# Fitting a nanobody to a bacterial LUD domain

The surface this nanobody covers is built from a helical stretch, a loop and a strand of a bacterial LUD domain-containing protein, and it mixes hydrophobic side chains with charged ones. All structures and effects here come from computational prediction, and none has been confirmed by experiment.

Target sequence: MKPSEMFDPKWVDRFVKAAEAAAATVERIGRSPEALKSALVQAAGETEPVLLAEPDFLPPELFAPFRELSNVITHPDDKQLASVRIGVTDAFAGIARTGSVCVSISKNLGGSVSLFAREHIAVLDARSIVPRPRDLFSNHYFQRERLPENFVLITGPSATADMGELVRGVHGPGRVHILLII

Starting nanobody: QVQLVESGGGLVQAGGSLRLSCAASGNLRNVLVMGWYRQTPGSQRELVATIYVENGNFAGNTNYVDSVKGRFTISGDNAKNTVYLQMSSLKPEDTAVYYCNLAKSSDDGTTIRRYWGQGTQVTVSS

Co-folded model of the target and the binder:
Amino acid sequence: MKPSEMFDPKWVDRFVKAAEAAAATVERIGRSPEALKSALVQAAGETEPVLLAEPDFLPPELFAPFRELSNVITHPDDKQLASVRIGVTDAFAGIARTGSVCVSISKNLGGSVSLFAREHIAVLDARSIVPRPRDLFSNHYFQRERLPENFVLITGPSATADMGELVRGVHGPGRVHILLII
Amino acid sequence: QVQLVESGGGLVQAGGSLRLSCAASGNLRNVLVMGWYRQTPGSQRELVATIYVENGNFAGNTNYVDSVKGRFTISGDNAKNTVYLQMSSLKPEDTAVYYCNLAKSSDDGTTIRRYWGQGTQVTVSS
Repeated sequence: MKPSEMFDPKWVDRFVKAAEAAAATVERIGRSPEALKSALVQAAGETEPVLLAEPDFLPPELFAPFRELSNVITHPDDKQLASVRIGVTDAFAGIARTGSVCVSISKNLGGSVSLFAREHIAVLDARSIVPRPRDLFSNHYFQRERLPENFVLITGPSATADMGELVRGVHGPGRVHILLII
Repeated sequence: QVQLVESGGGLVQAGGSLRLSCAASGNLRNVLVMGWYRQTPGSQRELVATIYVENGNFAGNTNYVDSVKGRFTISGDNAKNTVYLQMSSLKPEDTAVYYCNLAKSSDDGTTIRRYWGQGTQVTVSS
């Protein structure tokens, strides 16, 4: 069963309210590569280095115009991974009740971005919003291999993000911005 | 950390029945759901059935893929940390390797990890 078959616009509004209550920011965008590029550039700029974790769940072609920008890094070395402030991932789901984005930590870069980047921009398809975490395991949403083996639920920015580098390394991002594809 | 061991597979004639078992051991705190998946050669693994954990027990809701509804039943035994798949009215198209899966959260609820068994073969002959 595809996510769109369980889509309810009411869960989108609930997700946005909960995410903003958790101190994340949410921007609704159209489903096009150019809309995504424009929103990403507005959020991250074109001059500061940006880590892009290649999407596992959204179509890679959706990210193509953004990926072509000179400041976007998709294969960071260890120095880049340690120093870059802004990271972009897709999210395979959103949780309406908590405003959480679900990001795979099975892949090499996505886990690092979601845990260590100072600013995390998560790209989420509104059709992948479910009411509760348990709904991730319903055959209506994630019947097949699309559900990651390991993932994190990110509910707004970390309250401890300003306590220093060691604390930051174990507590998630200091800012969370969600680009919500309608 | 978590080990899952499936048993109960085998060869059965169409229309027959089998009961699969999956015994879980290791760190079983915060289990959210257990389930059965199946896979045929050349295909991706597909969900068959899930059972949710409520109040520490396998008494939660169940889900089934449409092709097995009314024929398969998932259940659990908390005392044995074991989940069962009772398969009835088996068809040749049910032939597959059946895998047990368990999803659990971290103690702070921020991470979910899934674990797999090694699988048990079910073969349904016509």

Numbering runs sequentially along each chain, without an antibody scheme. Every edit is to the binder, and each round is compared with the baseline, the best design so far.

## Round 1

Consider I112Y and R113L in CDR3. Do they raise, lower or preserve predicted binding? They lower it.

Binder I112 packs against target F151 and L153 and hydrogen-bonds to F151, backbone to backbone, while binder R113 rests on N150. Tyrosine may be too bulky here, but the variant cannot be placed reliably, so the cause is uncertain.

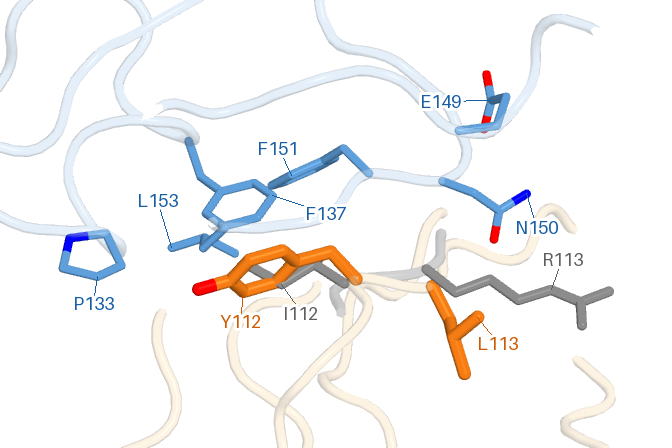
I112Y and R113L are overlaid on the earlier pose near target N150, F151 and L153, with old side chains gray, new ones orange and target residues blue. Only one of the repeated predictions is pictured each time, with dashes for its possible hydrogen bonds; some don't hold up in repeat predictions, and the text doesn't count them.

## Round 2

Is the version with Y52A in CDR2 and A103M in CDR3 a better predicted binder than the baseline? No, it is far poorer.

Binder Y52 lies against target R134 and hydrogen-bonds to the backbone of R134, F137 and S138. Alanine removes its ring, while methionine may crowd the spot where binder A103 meets F137. No trustworthy pose emerges to test either idea.

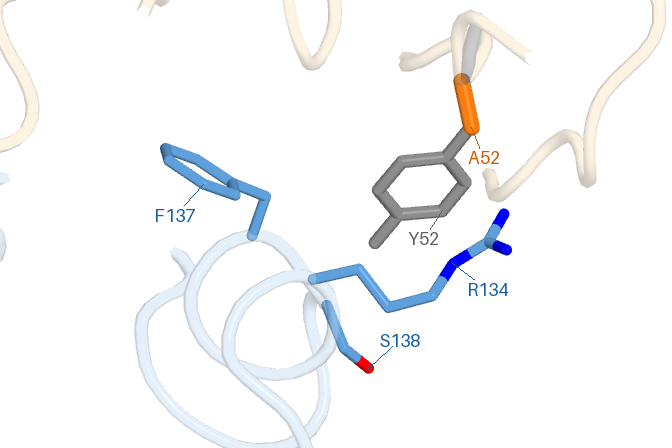
Y52A is overlaid on the earlier pose beside target R134, F137 and S138.

## Round 3

Do N57R in CDR2 and T110S and T111V in CDR3 favour or disfavour predicted binding? They favour it, and all are carried forward.

Binder position 57 has no lasting target contact before or after. S110 keeps the backbone hydrogen bond to target L153, and V111, like threonine, only grazes I105, F151 and V152. Valine suits such hydrophobic neighbours, but the unchanged contacts do not explain the gain.

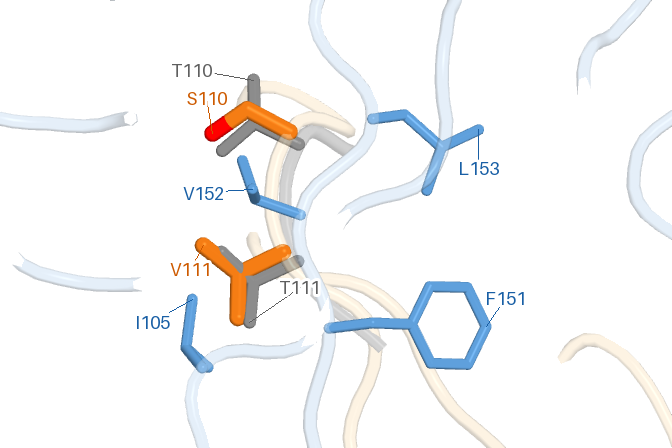
T110S and T111V appear with target I105, F151, V152 and L153.

## Round 4

Is the variant with L32I and V33P in CDR1 predicted to bind less well than the baseline? No, better, and it becomes the new baseline.

Both positions still press on target F137, and binder I32 also reaches R134 as the pose shifts. Branched isoleucine and rigid proline may shape the loop around the aromatic ring, though their contributions cannot be separated.

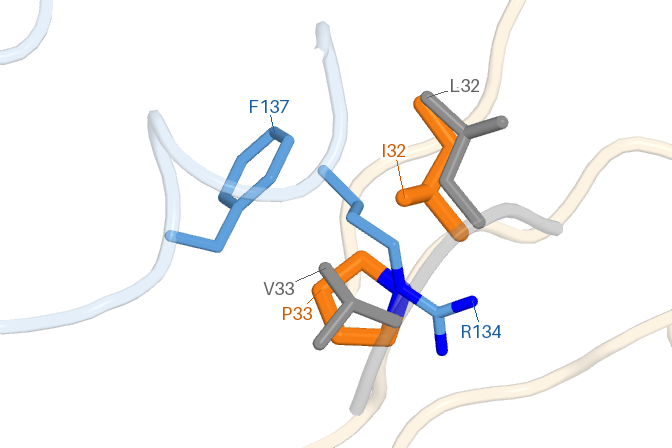
L32I and V33P appear with target R134 and F137.

## Round 5

Consider I32Y and V111I. What happens to predicted binding? It falls sharply.

Binder Y32 adds target P133 to its contacts with R134 and F137, while I111 loses a faint touch on V152. The larger side chains may fit less comfortably, but the contacts offer little explanation.

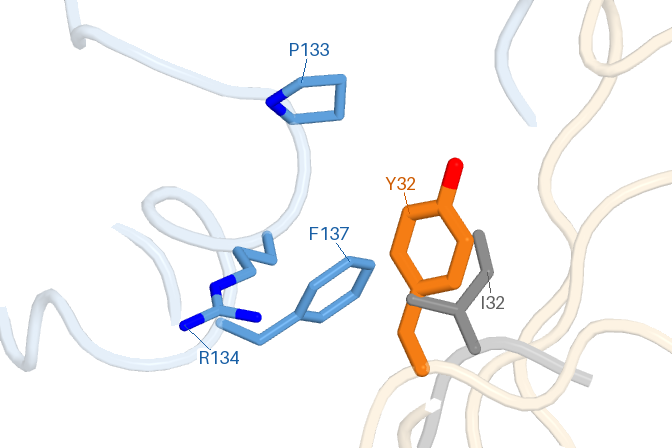
I32Y appears with target P133, R134 and F137.

## Round 6

Do T50I in CDR2 and G109F in CDR3 make a better predicted binder? No, it is on par, and the baseline stays.

Binder I50 turns a glancing contact into packing on target F137 and S138, and F109 leaves L153 for P133. The pose moves, adding hydrogen bonds from binder Y37 to target Q143 and from binder Y52 to S138. Extra contacts evidently need not improve the prediction.

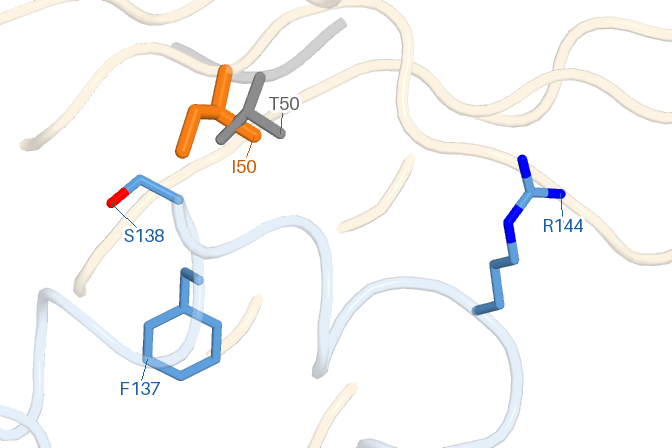
T50I appears with target F137, S138 and R144.

## Round 7

Do R113N and R114L help or hinder predicted binding? They hinder it greatly.

Binder N113 keeps the hydrogen bond that arginine now makes to target N150. L114 keeps the backbone bond to E149 and packs on E149 and F151, but loses the E149 salt bridge and its hold on L147. Those losses plausibly outweigh removing a positive charge near target R144.

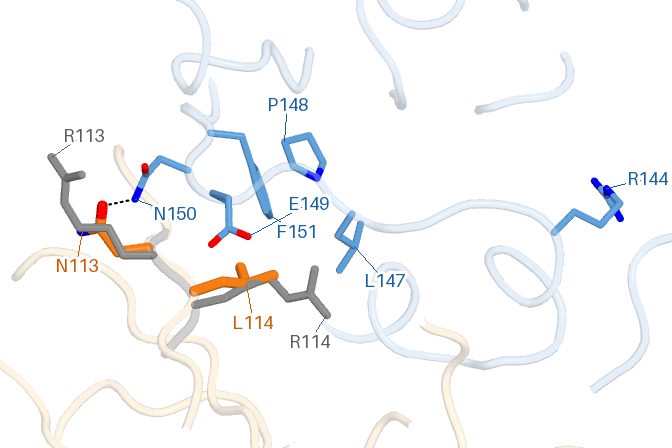
R113N and R114L appear with target R144 and L147 through F151.

## Round 8

Is the Y52L, V111S and I112E variant expected to bind less well? Yes, far less well.

Leucine removes the binder's ring from target R134 and F137, serine puts a polar group near I105 and V152, and glutamate brings charge to hydrophobic F151 and L153. Any could be costly, and the model finds no dependable placement.

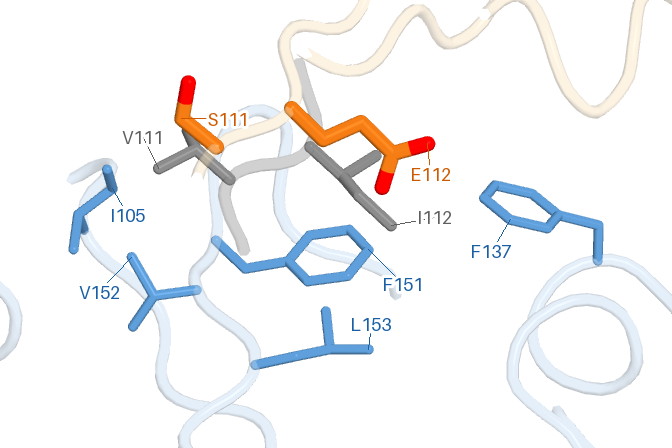
I112E and V111S are overlaid on the earlier pose near target I105, F151, V152 and L153.

## Round 9

Consider G109Y, S110I and R114Y. Does predicted binding rise, fall or hold? It falls.

Binder positions 109 and 110 keep their contacts with target L153. Y114 packs against F137, P148, E149 and F151 but cannot form arginine's salt bridge. The pose shifts, breaking hydrogen bonds from binder R113 to N150 and binder W116 to E149. New packing apparently fails to replace this polar network.

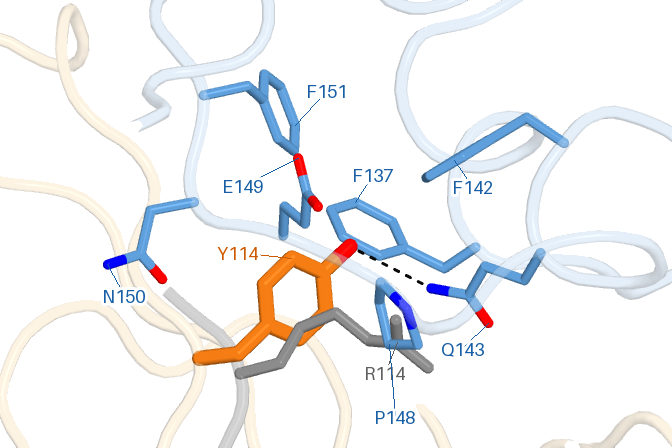
R114Y appears with target F137 and P148 through F151.

## Round 10

Is the version with Y52F and the CDR3 edit S106N a better predicted binder? Yes, and both edits enter the baseline.

Binder F52 still packs on target R134 and F137, although without a hydroxyl it loses the hydrogen bonds to their backbone. Position 106 makes no persistent contact either way. The ring seems to matter more than the hydroxyl, though an indirect effect of N106 remains possible.

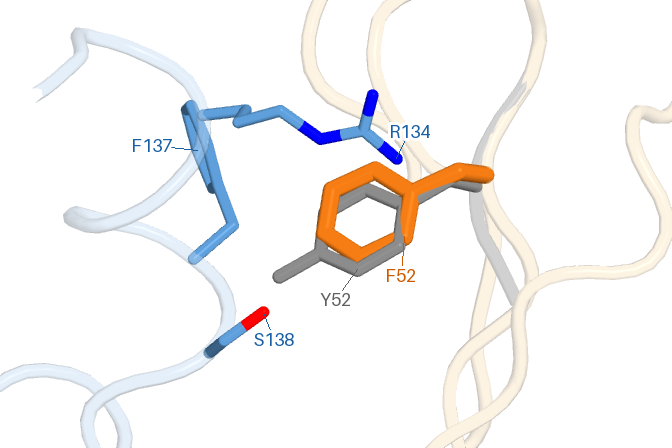
Y52F appears with target R134, F137 and S138.

## Round 11

Do the reversions F52Y and S110T favour or disfavour predicted binding? They strongly disfavour it.

In a shifted pose, binder Y52 regains a hydrogen bond to the target R134 backbone but stops packing on F137. T110 keeps the backbone bond to L153. Losing the aromatic contact is a plausible cost, although threonine may share the blame.

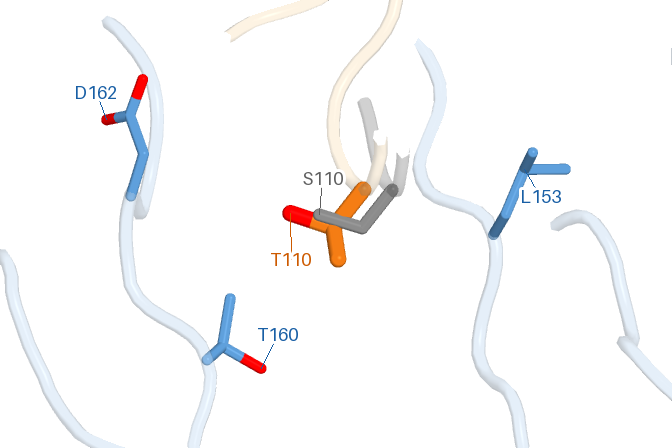
S110T appears with target L153, T160 and D162.

## Round 12

Is the S110P and V111I variant predicted to bind less well? Yes, less well.

Binder P110 retains the backbone bond to target L153 and adds packing on V152 and M163, while I111 settles against I105. The contacts do not account for the decline; the edits may strain this stretch of CDR3.

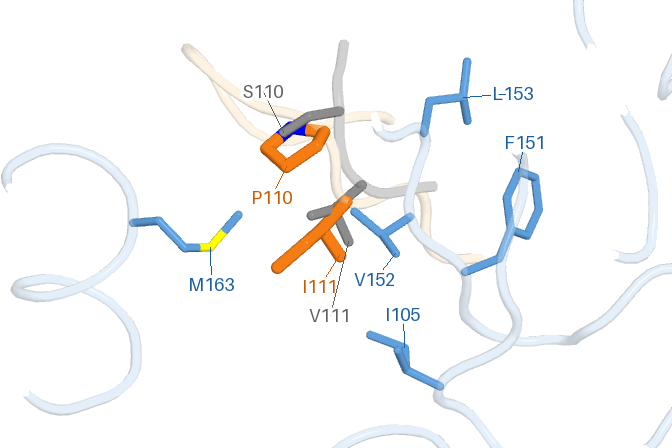
S110P and V111I appear with target I105, V152, L153 and M163.

## Round 13

Consider A103R and S110L. Do they raise, lower or preserve predicted binding? They lower it greatly.

Binder L110 keeps the L153 bond. R103 extends past target F137 to L147 and hydrogen-bonds to the backbone of P148 and E149. Meanwhile binder R114 loses L147, and R113 loses its hydrogen bond to N150, suggesting that the long newcomer displaces useful neighbours.

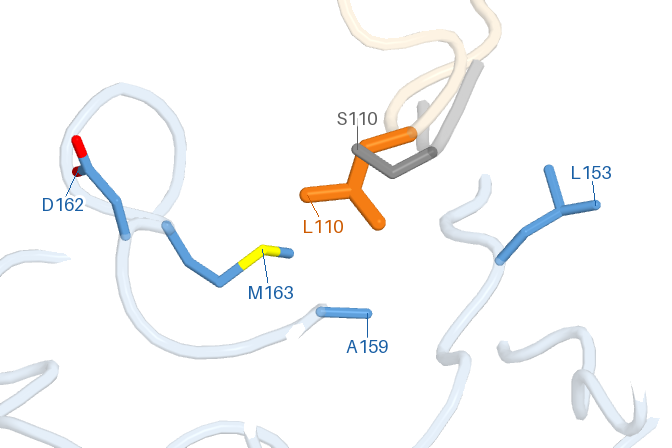
S110L appears with target L153, A159, D162 and M163.

## Round 14

Do G109Y, R113T and R114K give a better predicted binder? No, a far poorer one.

Binder Y109 merely brushes target L153, and T113 still hydrogen-bonds to N150. K114 preserves the salt bridge and hydrogen bonds but no longer packs on L147, and the pose shifts. Positive charge alone may not replace arginine's broad, flat end, though the other edits cloud the comparison.

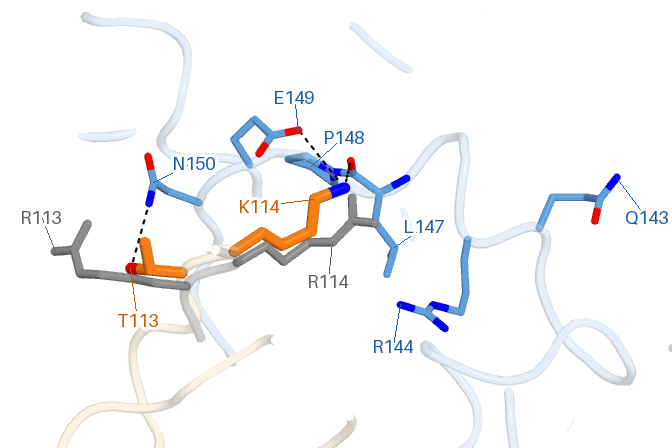
R113T and R114K appear with target L147, P148, E149 and N150.

## Round 15

Are S110F, I112D and R114Y good or bad for predicted binding? They are very bad for it.

The variant has no reliable pose. Aspartate likely clashes chemically with hydrophobic target F151 and L153, tyrosine removes the charge that pairs with E149, and phenylalanine adds bulk beside the backbone bond to L153.

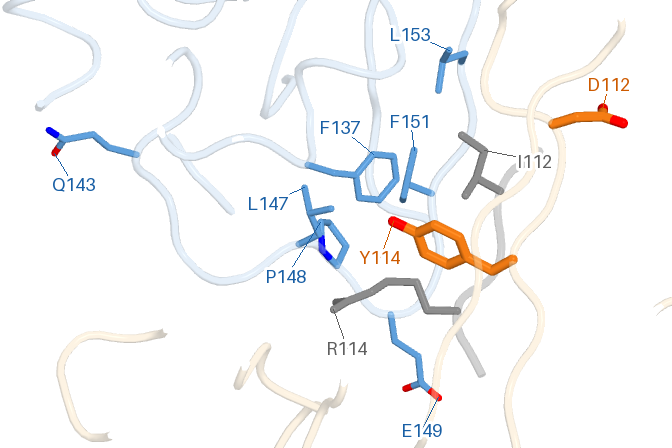
I112D and R114Y appear with target L147, E149, F151 and L153.

## Round 16

Is the F52I and R113K variant expected to bind less well? Yes, by a wide margin.

Binder I52 loses target F137 and only skims R134, while K113 gives up the hydrogen bond to N150. Isoleucine probably lacks the ring's reach and flat face, but either loss could contribute.

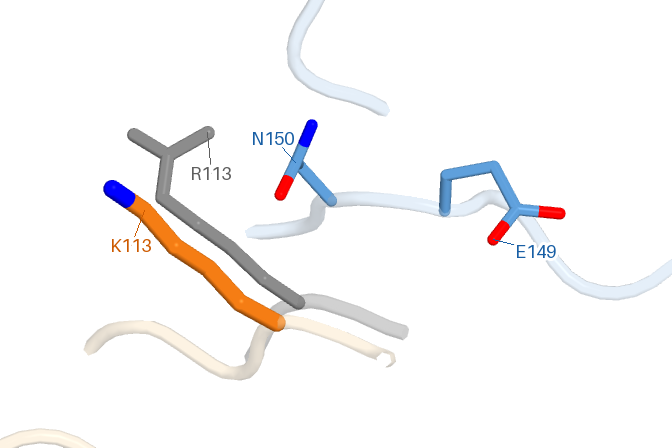
R113K appears with target E149 and N150.

## Round 17

Consider the reversions I32L and S110T. How does predicted binding respond? It drops.

Binder L32 still packs on target F137 and T110 still bonds to the L153 backbone, so the contacts leave the drop unexplained. As in round 11, threonine at 110 accompanies a decline but is not tested alone.

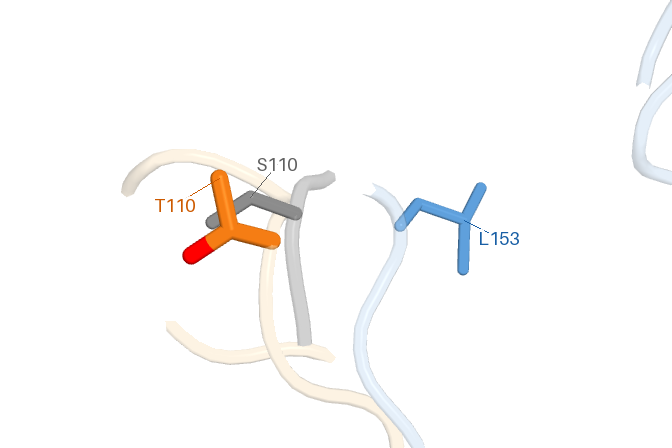
S110T appears beside target L153.

## What the target wants

The best design is the round 10 baseline, carrying L32I, V33P, Y52F, N57R, S106N, T110S and T111V. It is predicted to bind far better than the starting nanobody, with a confidently modelled interface.

Final sequence: QVQLVESGGGLVQAGGSLRLSCAASGNLRNVIPMGWYRQTPGSQRELVATIFVENGRFAGNTNYVDSVKGRFTISGDNAKNTVYLQMSSLKPEDTAVYYCNLAKSNDDGSVIRRYWGQGTQVTVSS

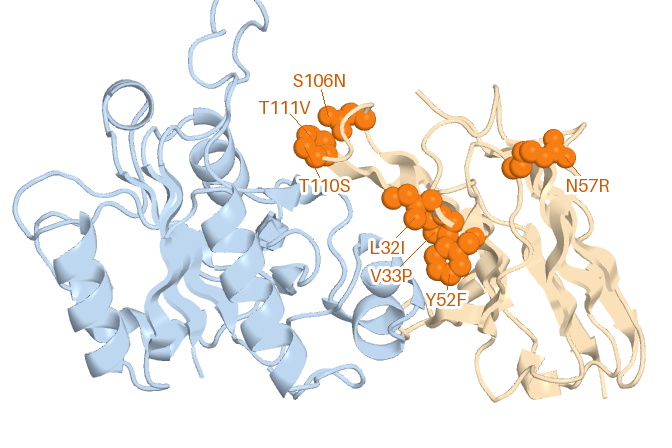
The whole final complex is shown with the target pale blue, the binder pale orange and side chains that differ from the start as orange spheres.

The predictions favour a hydrophobic cradle around target F137, made from binder I32, P33, an aromatic F52 and a small A103, with binder E54 forming a salt bridge to R134 alongside.

They also favour CDR3 pairing its backbone with target L153, F151 and E149 through positions 110, 112 and 114. The preferred side chains are a small serine at 110, valine at 111, isoleucine at 112 and arginines at 113 and 114. R113 hydrogen-bonds to target N150, while R114 both packs on L147 and pairs with E149, which binder W116 also hydrogen-bonds.

The predictions disfavour variants that lose the ring at 52, enlarge 103 or 110, put an acid or a ring at 112, or replace either arginine. Because the edits come in groups, these preferences are inferences, and added contacts alone are a poor guide to a better prediction.